The target is a phage tail assembly chaperone-like domain-containing protein from Chromobacterium, or possibly one domain of it: MIVYFSPSRCGFYDQDSSIRPEDAVEVTLDAYHALLDAQAAGAVIGVDDKGQPVARPKPPATLDEQAAQARLFRDELLKDALAVLDRHASQKSYGIPTTLIEEQARQWAVYAQALRDVPQQPDFPVKTTWPAKPQ

The starting binder is a 120-residue nanobody: QVQLQESGGGLVQPGGSLRLSCAASGFTISSRLMYWVRQAPEKGLEWVSTIEYKEGKTYYKDSVKGRFTVSRDNAKNTLYLQMNSLKPEDAAQYYCAALENFTLFGLGYRGQGTQVTVSS

The two are predicted to dock like this:
Amino acid sequence: MIVYFSPSRCGFYDQDSSIRPEDAVEVTLDAYHALLDAQAAGAVIGVDDKGQPVARPKPPATLDEQAAQARLFRDELLKDALAVLDRHASQKSYGIPTTLIEEQARQWAVYAQALRDVPQQPDFPVKTTWPAKPQ
Amino acid sequence: QVQLQESGGGLVQPGGSLRLSCAASGFTISSRLMYWVRQAPEKGLEWVSTIEYKEGKTYYKDSVKGRFTVSRDNAKNTLYLQMNSLKPEDAAQYYCAALENFTLFGLGYRGQGTQVTVSS
Repeated sequence: MIVYFSPSRCGFYDQDSSIRPEDAVEVTLDAYHALLDAQAAGAVIGVDDKGQPVARPKPPATLDEQAAQARLFRDELLKDALAVLDRHASQKSYGIPTTLIEEQARQWAVYAQALRDVPQQPDFPVKTTWPAKPQ
Repeated sequence: QVQLQESGGGLVQPGGSLRLSCAASGFTISSRLMYWVRQAPEKGLEWVSTIEYKEGKTYYKDSVKGRFTVSRDNAKNTLYLQMNSLKPEDAAQYYCAALENFTLFGLGYRGQGTQVTVSS
């Protein structure tokens, strides 16, 4: 049995697909399965000079991509730390027993500031030192 | 509306067996290439087995060949995967799927999956 590959869509269709593009070329099921295995191993699927599907190595993340990922992770951690500090401040303001003692709240504030400073580390984003979360 | 419902997963010891089922509605499995794929937590989707619709020829990833058997019951519109001699590396979320679109994994339709856990 044969599957079809459309170079313009970079996609696969079964033999009797009603949505198969006119540019589709034949690919054996064995070749299709080999491409699935390559993709599972991290390859990206592209189109060769003859319009056939080909597995290529995935490019490594750029410095900009690494920095963006690190900032997203930092922002998630910072959001949690600020929620802890907001709860402490609210409890104090309304005279409710606080979940944290003042020294614990201060440790969370130091942690939050260290998170803000992560992008200023000398080796950012290639090597990032993550501050330890308070207990 | 097209739906696929996987079932039959569970906890099994190494060397044990499980039989997965995939009940389909909204289309006829005997008219489509049907697949079993799996996803382990540290890995992306991995092809496991294919059954073609015309002559029912079956295909297997090398690591499961001889241990897994894909089959279908056209009257019940249900796809099966018999898994024997299970190994820790077979632990994953298992999905059935049909090739429908232009992406490589062609997962135009898939269910929510069924978990297979192999205790070490």

The site has a helical face, running from target Leu29 to Ala41, and beside it a strand and loop, Phe12 to Asp16, near the target's Met1. Binder Trp47, Thr50 and Tyr59 gather around target His33, while binder Lys61 pairs with target Asp37. From CDR2, Tyr53 and Lys54 reach the target's acidic loop, and CDR3 lays hydrophobic side chains between strand and helix. Every structure and outcome here is computed rather than measured.

The first mutant is L104F. Binder Leu104 sits in a largely hydrophobic pocket formed by target Phe12, Tyr32, Leu35, Leu36, Gln39 and Ile45. If L104F is introduced, binding is predicted to stay about the same, and the parent is kept. The new ring only grazes target Cys10 and Gln39, and the contacts do not explain why leaving the pocket costs so little.

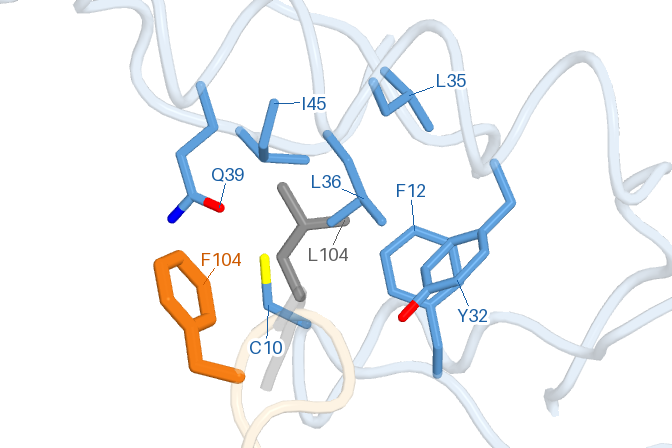
L104F is shown with the old side chain in gray, the new one in orange, and target residues including Phe12, Tyr32 and Leu36 in blue. Each close-up shows one of several predicted models, with close polar atoms joined by dashes; a bond that most other predictions lack is treated as absent in the text.

T28A trims a CDR1 threonine that has no consistent contact with the target. With it, the modelled complex seems more tightly bound, and this mutant becomes the parent. Ala28 is no more engaged, but binder Tyr53 gains a hydrogen bond to target Asp14, so the effect may be indirect, through the way the loops settle.

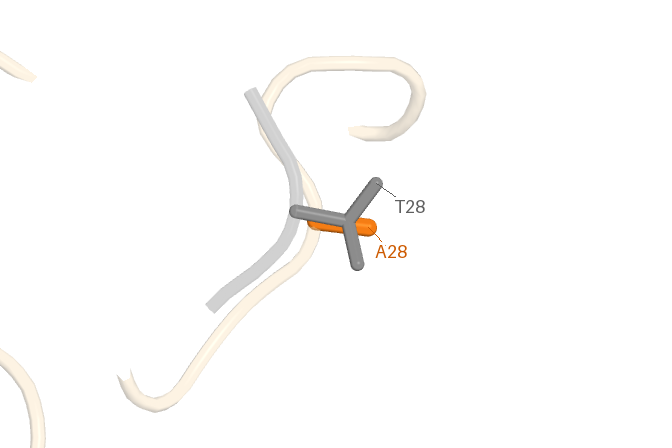
T28A is shown with no target residue near enough to draw.

Next come Y53N, Y59F and T103S. Binder Tyr53 lies against target Met1 and hydrogen-bonds to Asp14 and Asp16, Tyr59 covers target Leu29 and His33, and Thr103 brushes target Cys10 and Gly11. Grafting these substitutions onto the parent loosens its predicted grip, and they are dropped. The mutant cannot be placed reliably on the target. Asparagine may be too short to reach the acidic loop, though the other changes could also contribute.

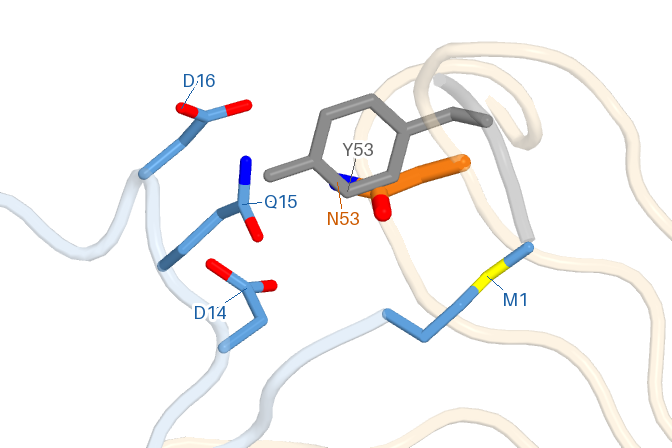
Y53N is shown beside target Met1, Asp14, Gln15 and Asp16.

L33F, Y59M and F105N alter all three CDRs. Binder Leu33 touches target Met1 and Leu29, Tyr59 rests on the helix, and Phe105 meets target Leu36 and Gln39. The combination probably impairs binding severely, and the prediction yields no trustworthy pose. Crowding at position 33 and lost aromatic packing at the other two are plausible causes, but they cannot be separated.

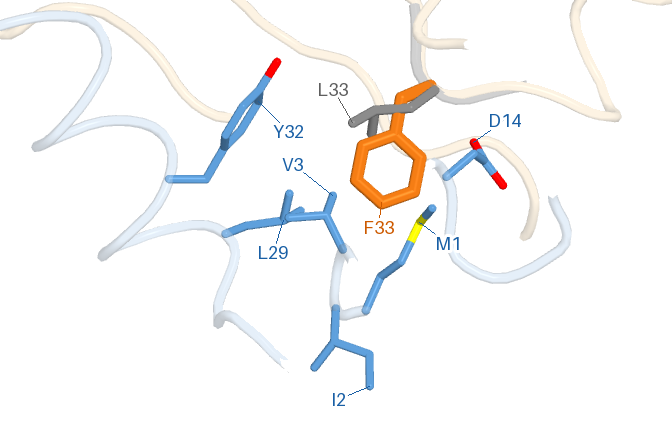
L33F is laid onto the parent's pose, near target Met1, Val3, Leu29 and Tyr32.

Another mutant combines Y35F, E52T and Y53F. Binder Tyr35 skims target Tyr32, Glu52 leans on target Met1, and Tyr53 bonds to the loop aspartates. If these are introduced, binding is expected to weaken greatly. No convincing arrangement emerges. Phenylalanine keeps each ring but removes its hydroxyl, so lost polar interactions are a reasonable suspicion, as is the shorter side chain at 52.

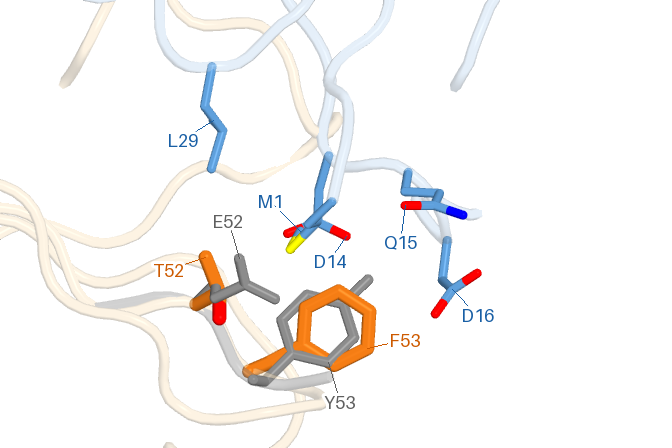
Y53F and E52T are overlaid on the parent's pose, with target Met1, Asp14, Asp16 and Leu29.

S31T, E100D and F102W change residues that make only glancing contact: Ser31 with target Asp14, Glu100 with target Phe12 and Ile19, and Phe102 with target Phe12. With all three, the computed complex seems just as tightly bound, so the parent stays. Asp100 hydrogen-bonds to target Ser17 and rests against Ile19, and binder Glu52 gains contacts, while Thr31 and Trp102 remain peripheral. Polar bonds at an interface's edge may gain little because they replace bonds to water.

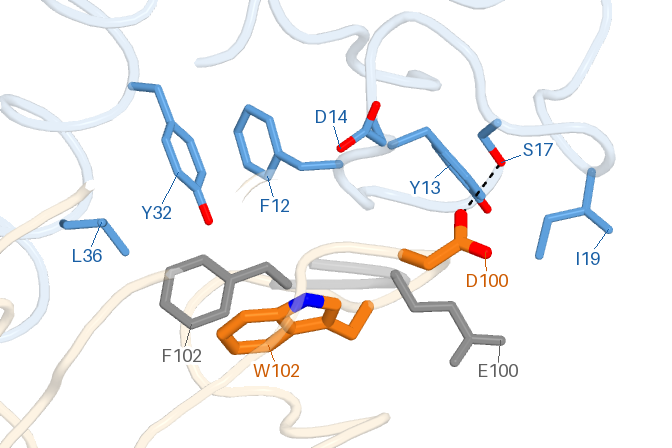
F102W and E100D are shown with target Phe12, Ser17, Ile19 and Tyr32.

L99S replaces a CDR3 leucine that lies against target Val3, Phe12 and Tyr13. Grafting it onto the parent greatly loosens the predicted grip, leaving the pose uncertain. A small polar serine presumably cannot cover this hydrophobic patch, and nothing else is changed to compensate.

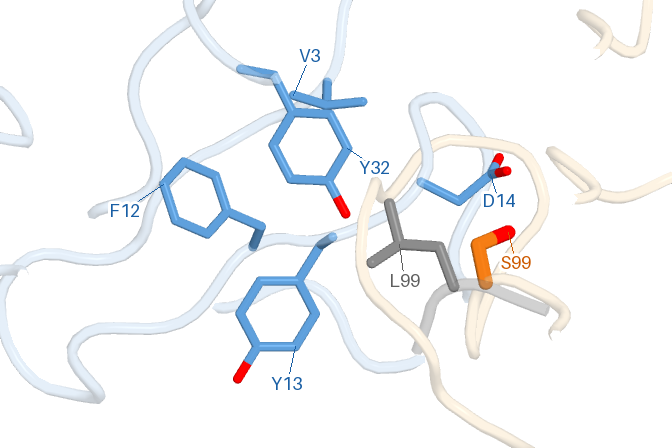
L99S is laid onto the parent's pose, beside target Val3, Phe12 and Tyr13.

E52A, Y59L and L99Q change the binder residues that touch target Met1, the Leu29 and His33 pair, and the Phe12 patch, respectively. Together they are predicted to impair binding badly, and there is no dependable structure to inspect. Glutamine may repeat serine's problem of putting a polar group on a greasy surface, but it does not act alone here.

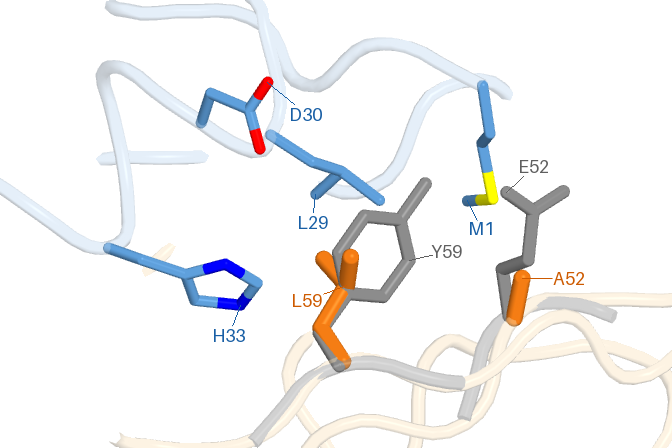
Y59L and E52A are overlaid on the parent's pose, near target Met1, Leu29, Asp30 and His33.

T50I replaces a CDR2 threonine that both touches target His33 and hydrogen-bonds to it. If isoleucine goes in, predicted binding weakens sharply, and the binder has no well-defined placement. Both side chains are beta-branched, so the likely trouble is the lost hydroxyl, the extra bulk against the histidine, or both.

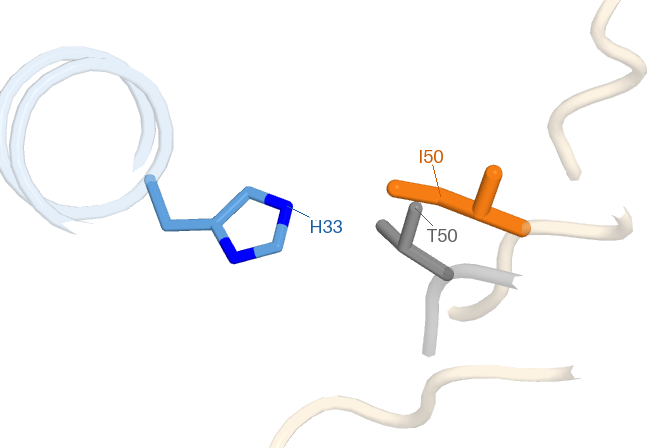
T50I is shown next to target His33.

L99P, T103D and L107F all fall in CDR3. Leu99 covers the target's Phe12 patch, Thr103 brushes target Cys10 and Gly11, and Leu107 has no lasting contact. With these substitutions, the modelled complex seems more tightly bound, and all three are carried forward.

The pose shifts. Pro99 makes no regular contact and Asp103 only grazes target Phe12, but Phe107 settles against target Leu36 and Ala40. Binder Tyr35, Leu45 and Trp47 gain contacts with target Leu36, Ala40 and Asp37, respectively, while binder Tyr53 loses its bond to target Asp16. Proline restricts the backbone and may reshape CDR3 in a way serine does not, with fuller coverage of the helix repaying the loss of Leu99. No single substitution can be given the credit.

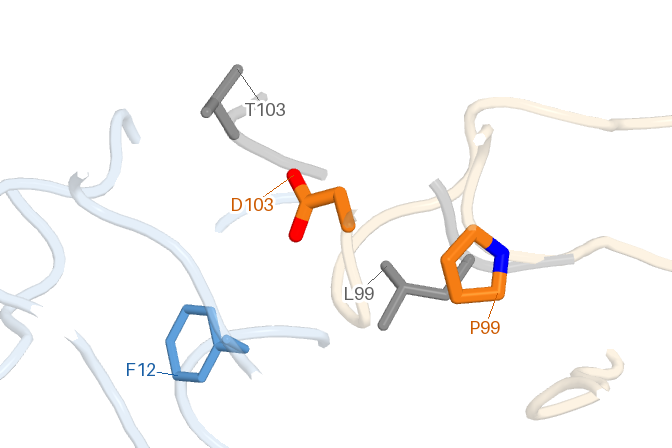
L99P and T103D are shown near target Phe12, with the old binder laid onto the new pose.

E52D shortens the binder glutamate lying against target Met1 by one methylene. Grafting it onto the new parent loosens the computed grip drastically, and no reliable pose remains. Since the charge is unchanged, reach or local loop geometry seems to be what matters.

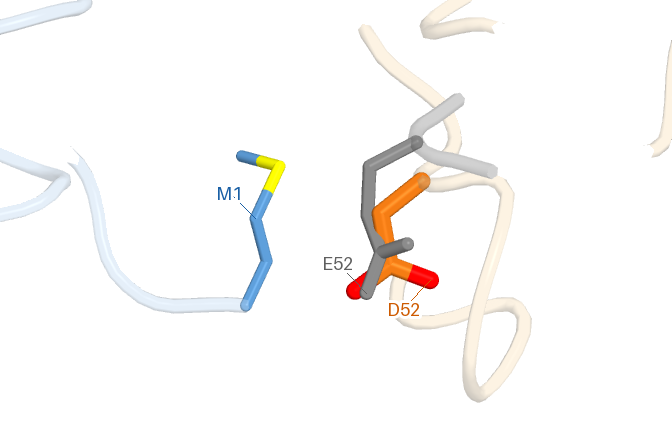
E52D is shown beside target Met1.

F105A removes a ring that, in this parent, fills the pocket Leu104 occupies in the starting design, among target Phe12, Tyr32, Leu35, Leu36, Gln39 and Ile45. By the prediction, it probably impairs binding severely. The mutant finds no clear seat, most likely because a methyl group leaves that pocket largely empty.

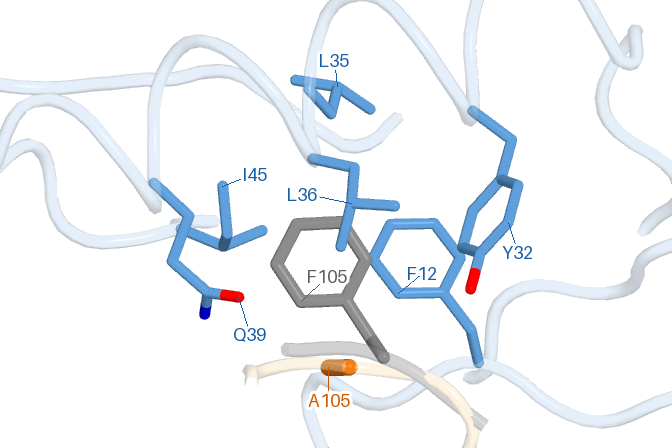
F105A is shown among target Phe12, Tyr32, Leu35, Leu36, Gln39 and Ile45.

I29F enlarges a CDR1 residue that has no persistent contact with the target. If it is introduced, binding is predicted to weaken greatly. Phe29 also stays off the target, but binder Tyr53 and Lys54 lose their packing against target Met1, and Lys54 against Asp14, despite new backbone hydrogen bonds elsewhere. This position usually points into the nanobody, so the larger ring may disturb neighbouring CDR2.

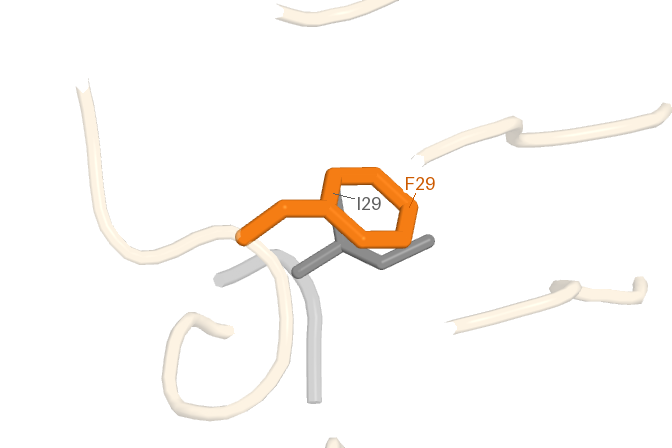
I29F is shown with no target residue within drawing distance.

The next mutant joins I29F and E52D with E100G. Of the original residues, only Glu52 steadily touches the target, at Met1. With this set, the modelled complex seems far more loosely bound. Asp52 still reaches Met1, but the pose moves and binder Lys54 loses its salt bridge to target Asp14, along with nearby packing. I29F and E52D each do harm alone, which makes them the likely causes.

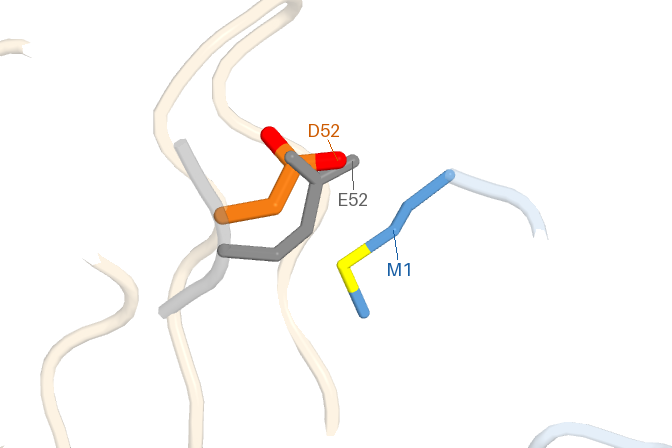
E52D in the combined mutant is shown with target Met1.

Y59I replaces the binder tyrosine lying across target Leu29 and His33. Grafting it onto the parent greatly loosens the predicted grip, and the pose becomes unreliable. A branched aliphatic side chain probably cannot match the reach and flat face of the ring. The earlier mutants carrying Phe, Met or Leu here also fare poorly, though each includes other changes.

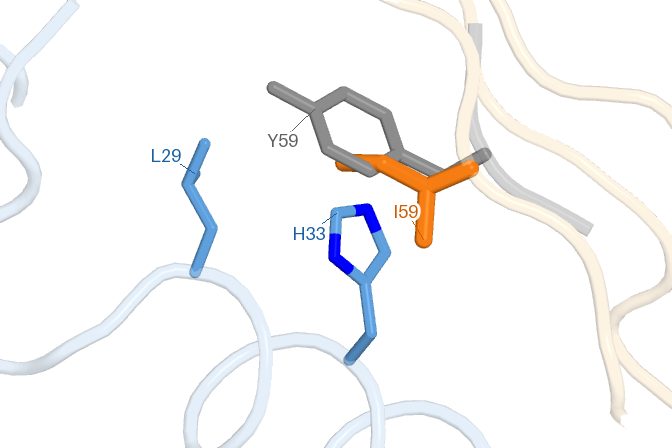
Y59I is shown against target Leu29 and His33.

E100G on its own removes a CDR3 side chain that has no stable contact in this parent. It is predicted to improve binding, and it is kept. Gly100 makes no steady contact either, so the contacts offer no explanation. Glycine may ease the backbone next to Pro99, or shedding a negative charge may help near an acidic target surface. Any such benefit is masked when I29F and E52D accompany it.

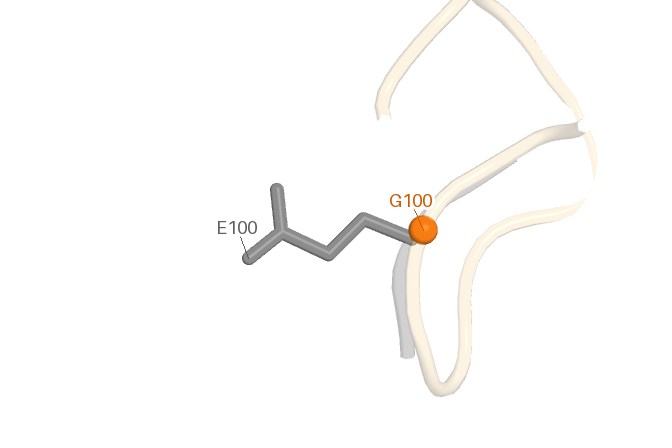
E100G is shown with no target residue close enough to include.

L33D, Y53D and G106I change Leu33, which touches target Met1 and Tyr32, Tyr53, which meets Met1 and bonds to target Asp14, and Gly106, which skims target Leu36 and Gln39. If they are introduced, binding is expected to weaken greatly, so the parent stands. No credible pose is found. The new carboxylates may be repelled by the target's acidic loop, and isoleucine may crowd the helix.

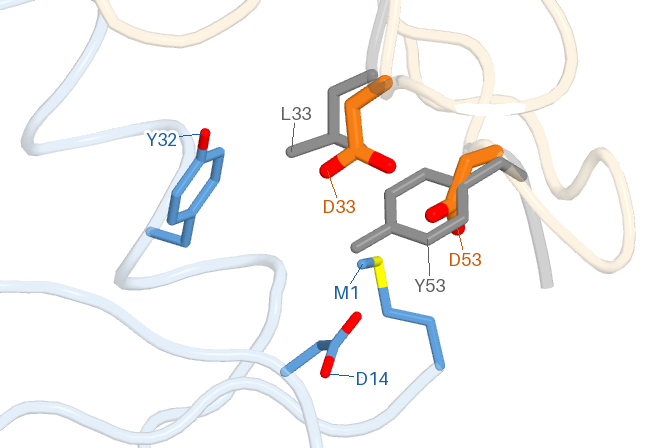
L33D and Y53D are laid onto the parent's pose, near target Met1, Asp14 and Tyr32.

The best design carries T28A, L99P, E100G, T103D and L107F. It is predicted to bind far better than the starting nanobody, with moderate confidence in the modelled interface.

Its sequence is: QVQLQESGGGLVQPGGSLRLSCAASGFAISSRLMYWVRQAPEKGLEWVSTIEYKEGKTYYKDSVKGRFTVSRDNAKNTLYLQMNSLKPEDAAQYYCAAPGNFDLFGFGYRGQGTQVTVSS

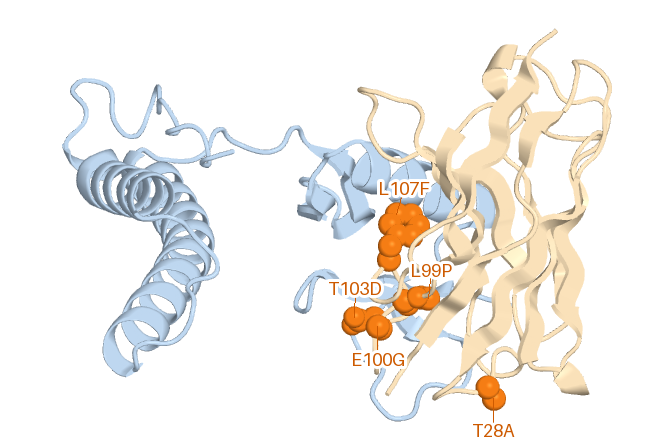
The whole final complex is shown with the target in pale blue, the binder in pale orange, and the side chains that differ from the start as orange spheres.

The predictions favor a binder that covers the hydrophobic surface between the target's strand and helix. A large nonpolar side chain, here Phe105, belongs in the pocket around target Phe12, Tyr32 and Leu36. Beside it, binder Leu104 covers target Val3, Phe12 and Tyr13, and Phe107 extends over target Leu36 and Ala40. Target His33 is best served by a small hydrogen-bonding Thr50, flanked by aromatic Trp47 and Tyr59. Target Met1 takes packing from Leu33, Tyr53 and a full-length Glu52. The target's aspartates suit donors and positive charges: Tyr53 for Asp14, Lys54 for Asp14 and Asp16, and Lys61 for Asp37.

The predictions disfavor emptying the pocket, leaving the Phe12 patch under a polar residue, putting isoleucine at binder position 50 or 59, shortening Glu52 or enlarging Ile29. Less certainly, they argue against new acids facing the acidic loop. At binder positions 28 and 100, which make no steady contact, they favor small residues, probably for indirect reasons.